User: The target is a DUF2846 domain-containing protein from Paracoccus.

Target sequence: MNFWLRVICLLLMPLAAWAEDRPRAGILWNRSGLPATFPLQVKTLPGKDYVVFLVDPDTDDPAIAGYIRGGTFFRLLVPPGNYLLRFAYGTDWRGQDDLFGPDTGWTQIDKPLDFRVIGTSRRSGYLVTLIEENGSMKIVEAAPQDWCQSLRRSSQIREYPKDLPGTTDRDAPKLRYLDQQVQIYDRLCA

Starting nanobody, numbered sequentially along the chain: QVQLQESGGGLVQAGGSLRLSCAASGSISDIDILGWYRQAPGKLRELVAAILSDGYTKYADSVKGRFTISRDNAKNTVYLQMNSLKAEDTAVYYCNAVIYLFDGEDEYWGQGTQVTVSS

The two are predicted to dock like this:
């Protein structure tokens, strides 16, 4: 490889120091020390990306952050608590320290959202929608979108092995039982 | 599962107008994001306009004030009204639909319709 080919390759290298690859949508970090099980869905239009920060309104400390690819499905599981939602947005991801660089925009929800268990099986959750109006990013609404538990059962008839300990001689009739498996899964509450 | 069919493209003089239509094979009230994208030769596909299920819209800066996206839920159709057309609007225009699932999304594209703006 001659000197000119090396120079051309160096000049064509991407400017990785000024931009990073877009993160996958989802959690960036959780600093709350709490399990994150409550749903936050954020609906966005395409064109920009976002970071959502859930911020303690009393201390101004962010508890959890997530990366949103604009115009795509996004849900973050969040810890229990009462949080303000603060959004950074832009087009050129530069990393967690610089976010989208000097053109990083900011918007925040007017009132905190409360993430808690309701009764025995319902977890509060929210759908939040962001739009662009007159050159600024606005949070249009935070609608309830709670999760409820459901059970899925599957059943299979199985036979006991003939050599069960302490039971019978080998000529005993076959015994059968209903082998049930139960799955717990989350769904939107009706 | 959703099929999208564009129509309304063609040749038009600069300053003219076209209306693109995208018919969906099902109710568009269940589609979370409907949009129009375009791709000119040698360029990446770019967003032109998008509309949410609740009616909020977004436009690319290059088309603001000239293009209008709208939806007609009764006809299961999304429209792009294109006014004051310029040569740089020449592209293949694609209809796009995004449906949110519980744990993700489905995305659907039309086949595209050619728009050519002559000077």
């Amino acid at each position: 490889m001659n000197f000119w080919l090396r120079v051309i390759c160096l000049l064509l290298m991407p400017l990785a120091a000024w931009a990073e690859d877009r993160p996958r949508a989802g959690i960036l970090w959780n600093r709350s020390g709490l399990p994150a099980t409550f749903p936050l869905q954020v609906k966005t239009l395409p064109g920009k990306d976002y970071v959502v920060f859930l911020v303690d309104p009393d201390t101004d400390d962010p508890a959890i952050a997530g990366y949103i690819r604009g115009g795509t499905f996004f849900r973050l599981l969040v810890p229990p608590g009462n949080y303000l939602l603060r959004f950074a947005y832009g087009t050129d991801w530069r990393g967690q320290d610089d976010l989208f660089g000097p053109d990083t925009g900011w918007t925040q929800i007017d009132k905190p959202l409360d993430f808690r268990v309701i009764g025995t099986s319902r977890r509060s959750g929210y759908l939040v929608t962001l739009i662009e109006e007159n050159g600024s990013m606005k949070i249009v609404e935070a609608a309830p979108q709670d999760w409820c538990q459901s059970l899925r059962r599957s059943s299979q008839i199985r036979e006991y092995p003939k050599d069960l300990p302490g039971t019978t001689d080998r000529d005993a009739p076959k015994l059968r039982y209903l082998d049930q498996q139960v799955q717990i899964y989350d769904r939107l509450c009706a | 599962q959703v099929q999208l069919q564009e129509s309304g493209g063609g040749l038009v003089q600069a300053g003219g107008s076209l209306r693109l239509s995208c018919a969906a094979s099902g109710s568009i009230s269940d589609i979370d994001i409907l949009g129009w994208y375009r791709q000119a030769p040698g360029k990446l596909r770019e967003l032109v306009a998008a509309i949410l299920s609740d009616g909020y819209t977004k436009y690319a800066d290059s088309v603001k004030g000239r293009f209008t996206i709208s939806r007609d839920n009764a006809k299961n159709t999304v429209y792009l009204q294109m006014n004051s057309l310029k040569a740089e609007d020449t592209a293949v225009y694609y209809c796009n639909a995004v449906i949110y699932l519980f744990d993700g999304e489905d995305e659907y594209w039309g086949q595209g319709t050619q728009v050519t703006v002559s000077s």

Model: All structures and outcomes here are computed predictions, not experimental measurements.

User: The first trial is Tyr100→Asn in the binder's CDR3, where the tyrosine rests against target Lys43, Thr72 and Phe73. What would you expect?

Model: Expect much weaker binding. The variant has no reliably predicted pose. A small amide probably cannot cover the surface that the aromatic ring spans.

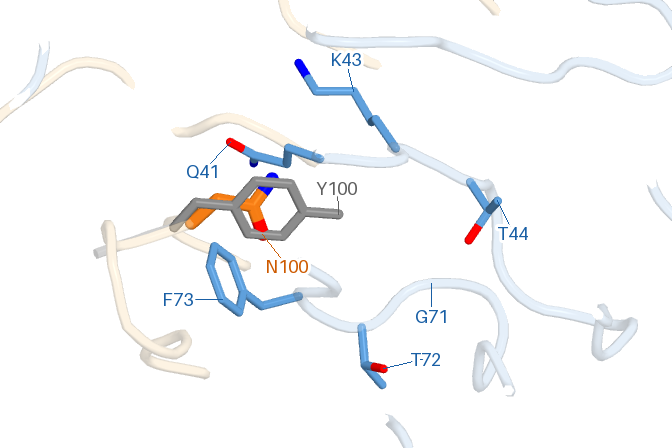
Tyr100→Asn overlaid on the starting pose near target Lys43, Thr72 and Phe73, with the old side chain gray, the new one orange and target residues blue. Throughout, dashed lines are the polar contacts of just the one model drawn; the discussion ignores those that don't recur across predictions.

User: Binder Glu105, also in CDR3, touches target Thr72 and Phe73 and hydrogen-bonds to the Phe73 backbone. Does Glu105→Asp compromise binding?

Model: No, it's a predicted improvement, and this variant becomes the template for further substitutions. Aspartate keeps both interactions with Phe73 but gives up Thr72. The shorter acid may make the same hydrogen bond with less flexibility to lose.

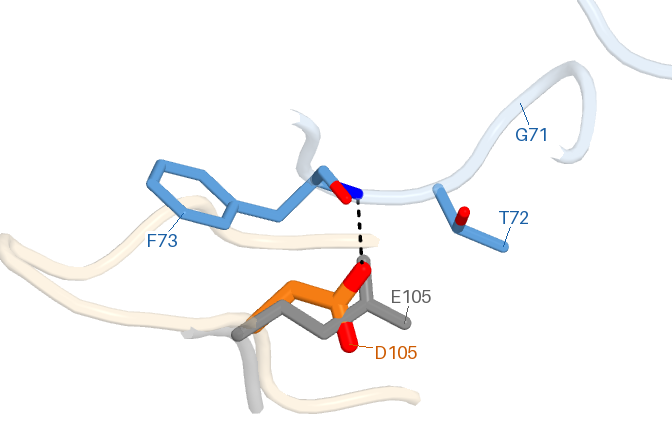
Glu105→Asp beside target Gly71, Thr72 and Phe73.

User: Binder Leu34 in CDR1 has no consistent contact with the target. Should I expect Leu34→Met to leave binding intact, or change it?

Model: Expect a change for the better, so Met34 joins the template. Methionine makes no consistent contact either, and the interface doesn't explain the gain.

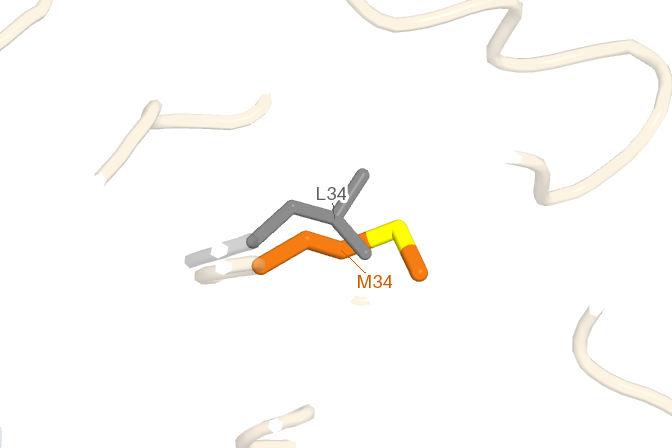
Leu34→Met, with no target residue near enough to show.

User: What about Thr57→Arg in the binder's CDR2? The threonine only grazes target Leu45 and Glu132.

Model: Expect weaker binding, so Thr57 stays. Arginine merely brushes Glu132, with no salt bridge despite their opposite charges. Such faint contacts leave the cause unclear.

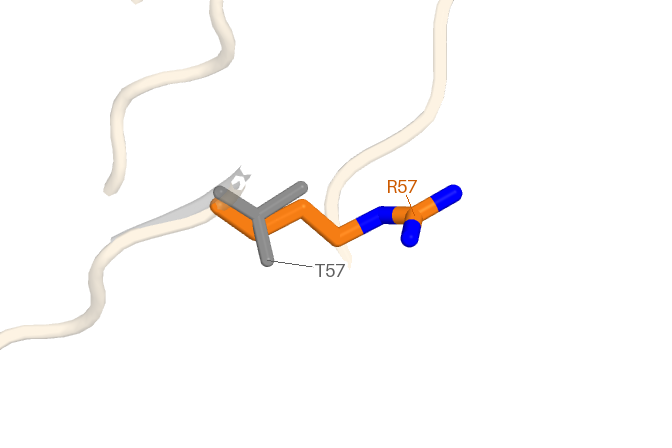
Thr57→Arg, with no target residue within drawing range.

User: Binder Ser53 in CDR2 makes no lasting target contact. Does Ser53→Val compromise binding relative to the template?

Model: No, the predictions are about level, and the template keeps serine. Valine doesn't engage the target either, which may be why it matters so little.

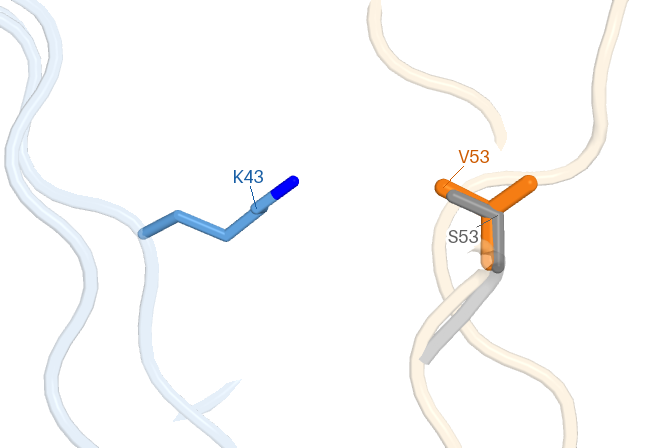
Ser53→Val, shown with target Lys43.

User: Binder Phe102 in CDR3 nestles against target Trp147, Asp186, Arg187 and Leu188, and its backbone hydrogen-bonds to target Arg75. Would Phe102→Tyr leave binding intact, or change it?

Model: It changes predicted binding for the worse. The backbone bond survives, but the packing against all four residues disappears. The patch seems to accommodate a plain ring better than one with a hydroxyl, which needs extra room and a polar partner.

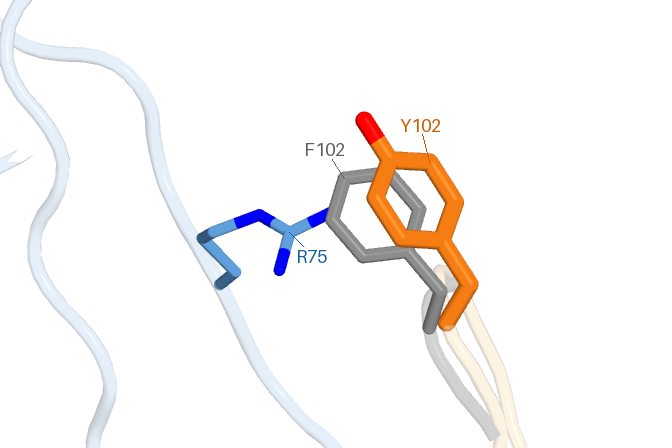
Phe102→Tyr near target Arg75, with the earlier binder overlaid on the variant's pose.

User: And what would you expect from Phe102→Ala, at that same patch?

Model: Expect far weaker binding, so Phe102 remains. No dependable pose emerges. A methyl group presumably cannot reach across the patch, suggesting that the ring is an anchor.

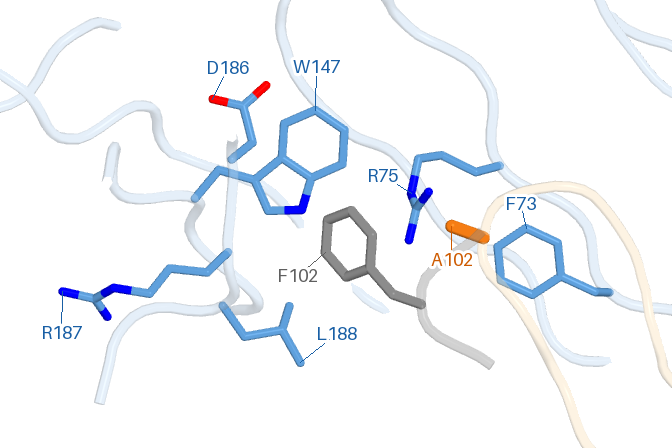
Phe102→Ala overlaid on the template's pose, near target Arg75, Trp147, Asp186, Arg187 and Leu188.

User: Binder Ile51 in CDR2 skims target Leu45, and binder Leu101 in CDR3 skims target Phe73. Do Ile51→Thr and Leu101→Tyr together compromise binding?

Model: No, the pair is predicted to roughly match the template, and neither is adopted. Both new residues make the same glancing contacts. These positions look peripheral, although opposing effects could be cancelling out.

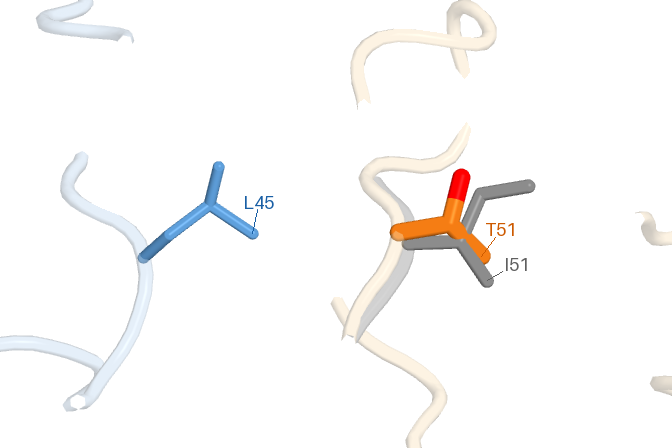
Ile51→Thr beside target Leu45.

User: Should I expect Phe102→Ile with Asp105→Glu to change binding? In the template, the ring lies on the target's Trp147 patch and the aspartate holds target Phe73.

Model: Expect a large change for the worse, leaving the template as it is. The variant cannot be placed with confidence. Glu105 supports a pose in the starting design, so I suspect the branched isoleucine is a poor substitute for a flat ring, but this trial doesn't separate the two.

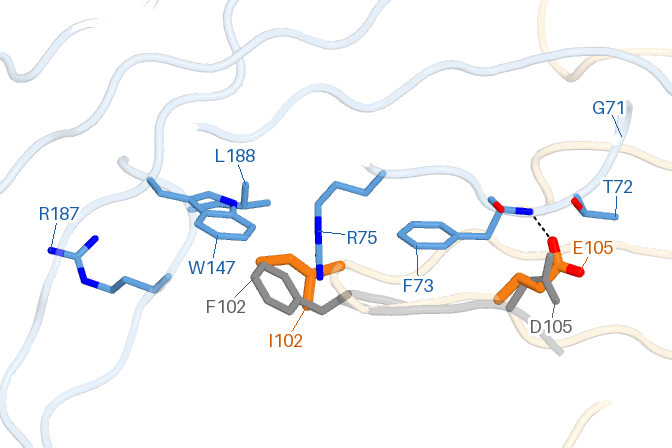
Phe102→Ile and Asp105→Glu, with target Thr72, Phe73, Arg75, Trp147 and Leu188.

User: Binder Ile33 in CDR1 sits against target Gly71. What would you expect from Ile33→Asp?

Model: Expect much weaker binding, and Ile33 is retained. There is no trustworthy pose to inspect. Glycine allows a close approach to the target's backbone, and burying a charge there probably costs more than burying a hydrocarbon.

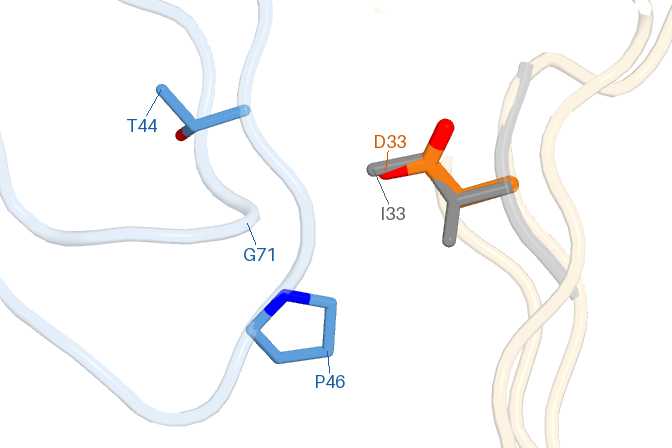
Ile33→Asp overlaid on the template's pose, near target Thr44, Pro46 and Gly71.

User: Binder Lys58 in CDR2 lies along target Leu45 and Glu132, forms a salt bridge with Glu132 and hydrogen-bonds to the target's Pro46 backbone. It is also near the like charge of target Lys48. Does Lys58→Leu compromise binding?

Model: Yes, severely, according to the prediction. Leucine still contacts Leu45 and Glu132 but loses both polar interactions. Their value apparently outweighs any relief from repulsion by Lys48.

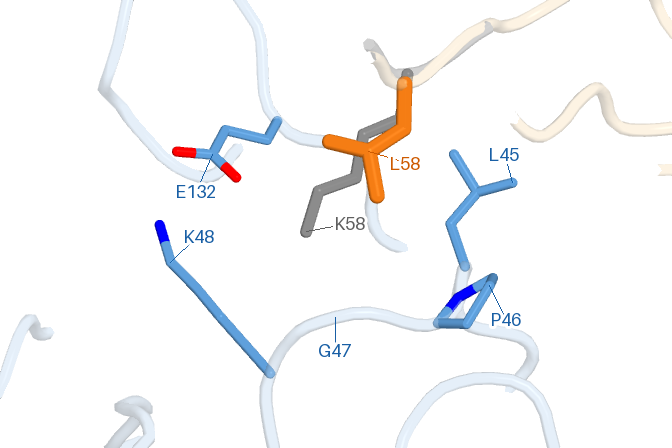
Lys58→Leu among target Leu45, Pro46, Lys48 and Glu132.

User: Would Lys58→Tyr, replacing that same partner of target Glu132, leave binding intact or change it?

Model: Predicted binding is far worse, so the template keeps lysine. Tyrosine touches only target Leu45. Both replacements keep some packing and remove the positive charge, which points to the salt bridge as important.

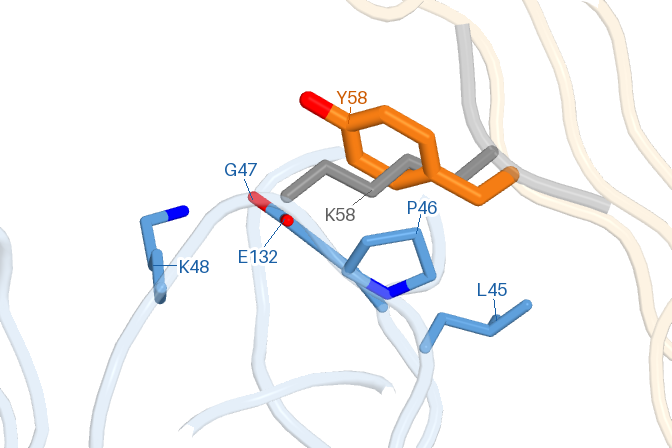
Lys58→Tyr among target Leu45, Pro46, Lys48 and Glu132.

User: Binder Asp105 contacts target Phe73 and hydrogen-bonds to its backbone. What would you expect from Asp105→Met?

Model: Expect a large loss of binding, so Asp105 stays. The modelled placement becomes uncertain. Aspartate and glutamate both offer oxygens that readily accept a backbone hydrogen bond, and methionine's sulfur is probably an inadequate stand-in.

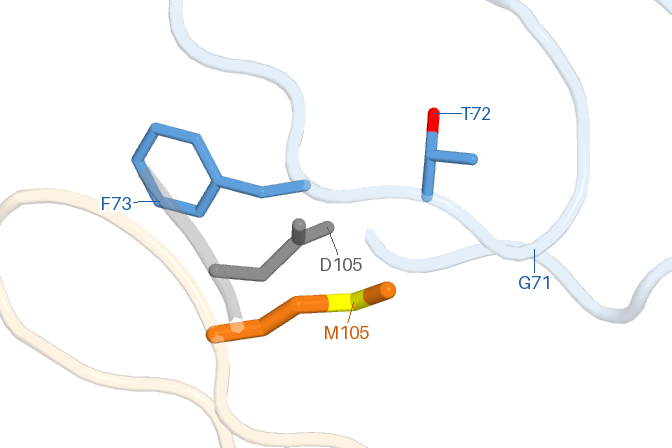
Asp105→Met beside target Gly71, Thr72 and Phe73.

User: In the template, CDR2's Leu52 leans on target Lys43 and Leu45, while CDR3's Gly104 just reaches target Phe73. Do Leu52→Phe and Gly104→Leu together compromise binding?

Model: Yes, predicted binding falls sharply, and neither is kept. No convincing pose is found. Phenylalanine might crowd the target, or leucine might distort a loop that relies on glycine's flexibility, but the blame cannot be assigned to either alone.

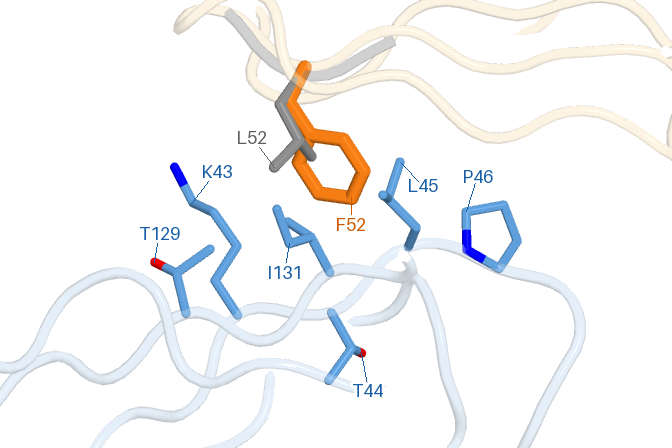
Leu52→Phe overlaid on the template's pose, near target Lys43, Leu45, Thr129 and Ile131.

User: Should I expect Asp30→Ser with Leu52→Asn to leave binding intact, or change it? Binder Asp30 in CDR1 has no persistent target contact, and Leu52 again meets target Lys43 and Leu45.

Model: Expect a change for the better, and both enter the template. Ser30 also lacks a persistent contact, while Asn52 keeps Leu45 and lets go of Lys43. Binder Lys58 loses its hydrogen bond to the target's Pro46 backbone as well. These contacts don't account for the gain, and neither substitution can be credited separately.

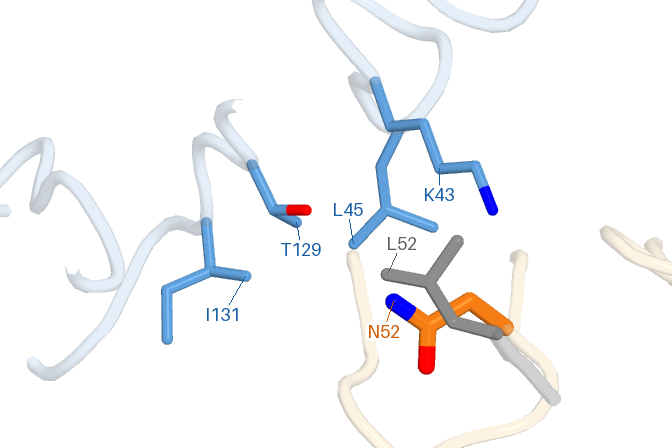
Leu52→Asn near target Lys43, Leu45, Thr129 and Ile131.

User: Which design is best overall?

Model: The one combining Asp30→Ser, Leu34→Met, Leu52→Asn and Glu105→Asp. It is predicted to bind far better than the start, with a confidently modelled interface.

Its sequence is: QVQLQESGGGLVQAGGSLRLSCAASGSISSIDIMGWYRQAPGKLRELVAAINSDGYTKYADSVKGRFTISRDNAKNTVYLQMNSLKAEDTAVYYCNAVIYLFDGDDEYWGQGTQVTVSS

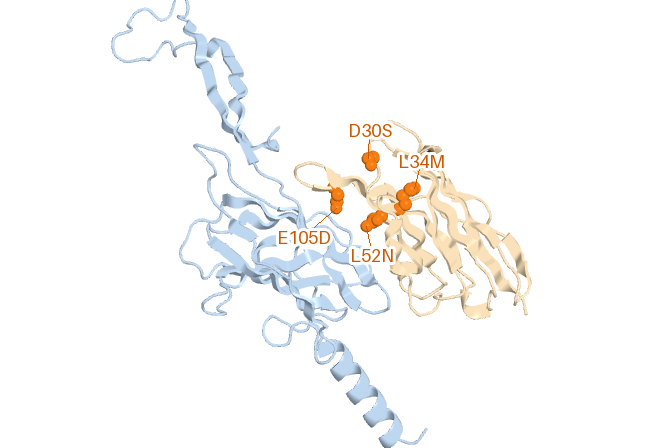
The whole final complex, with the target pale blue, the binder pale orange and side chains that differ from the start as orange spheres.

User: What does this target want from a binder?

Model: The predictions favor two aromatic anchors in CDR3: Tyr100 against target Lys43, Thr72 and Phe73, and Phe102 against target Trp147 and Asp186 through Leu188. They also favor a short acid at binder position 105 for the target's Phe73 backbone, hydrophobic Ile33 against target Pro46 and Gly71, and positive Lys58 opposite target Glu132.

Other modelled contacts, not varied here, pair binder Asp103 with target Arg75 in a salt bridge, binder Tyr56 with target Ile131, and the binder's framework Leu47 and Ala50 with target Pro46. In the binder, Met34 and the combination of Ser30 and Asn52 are preferred for reasons the contacts don't reveal.

The predictions argue against shrinking either anchor, adding a hydroxyl at 102, placing an acid at 33 or arginine at 57, swapping the charges at 58 or 105 for largely hydrophobic side chains, and enlarging 52 and 104 together.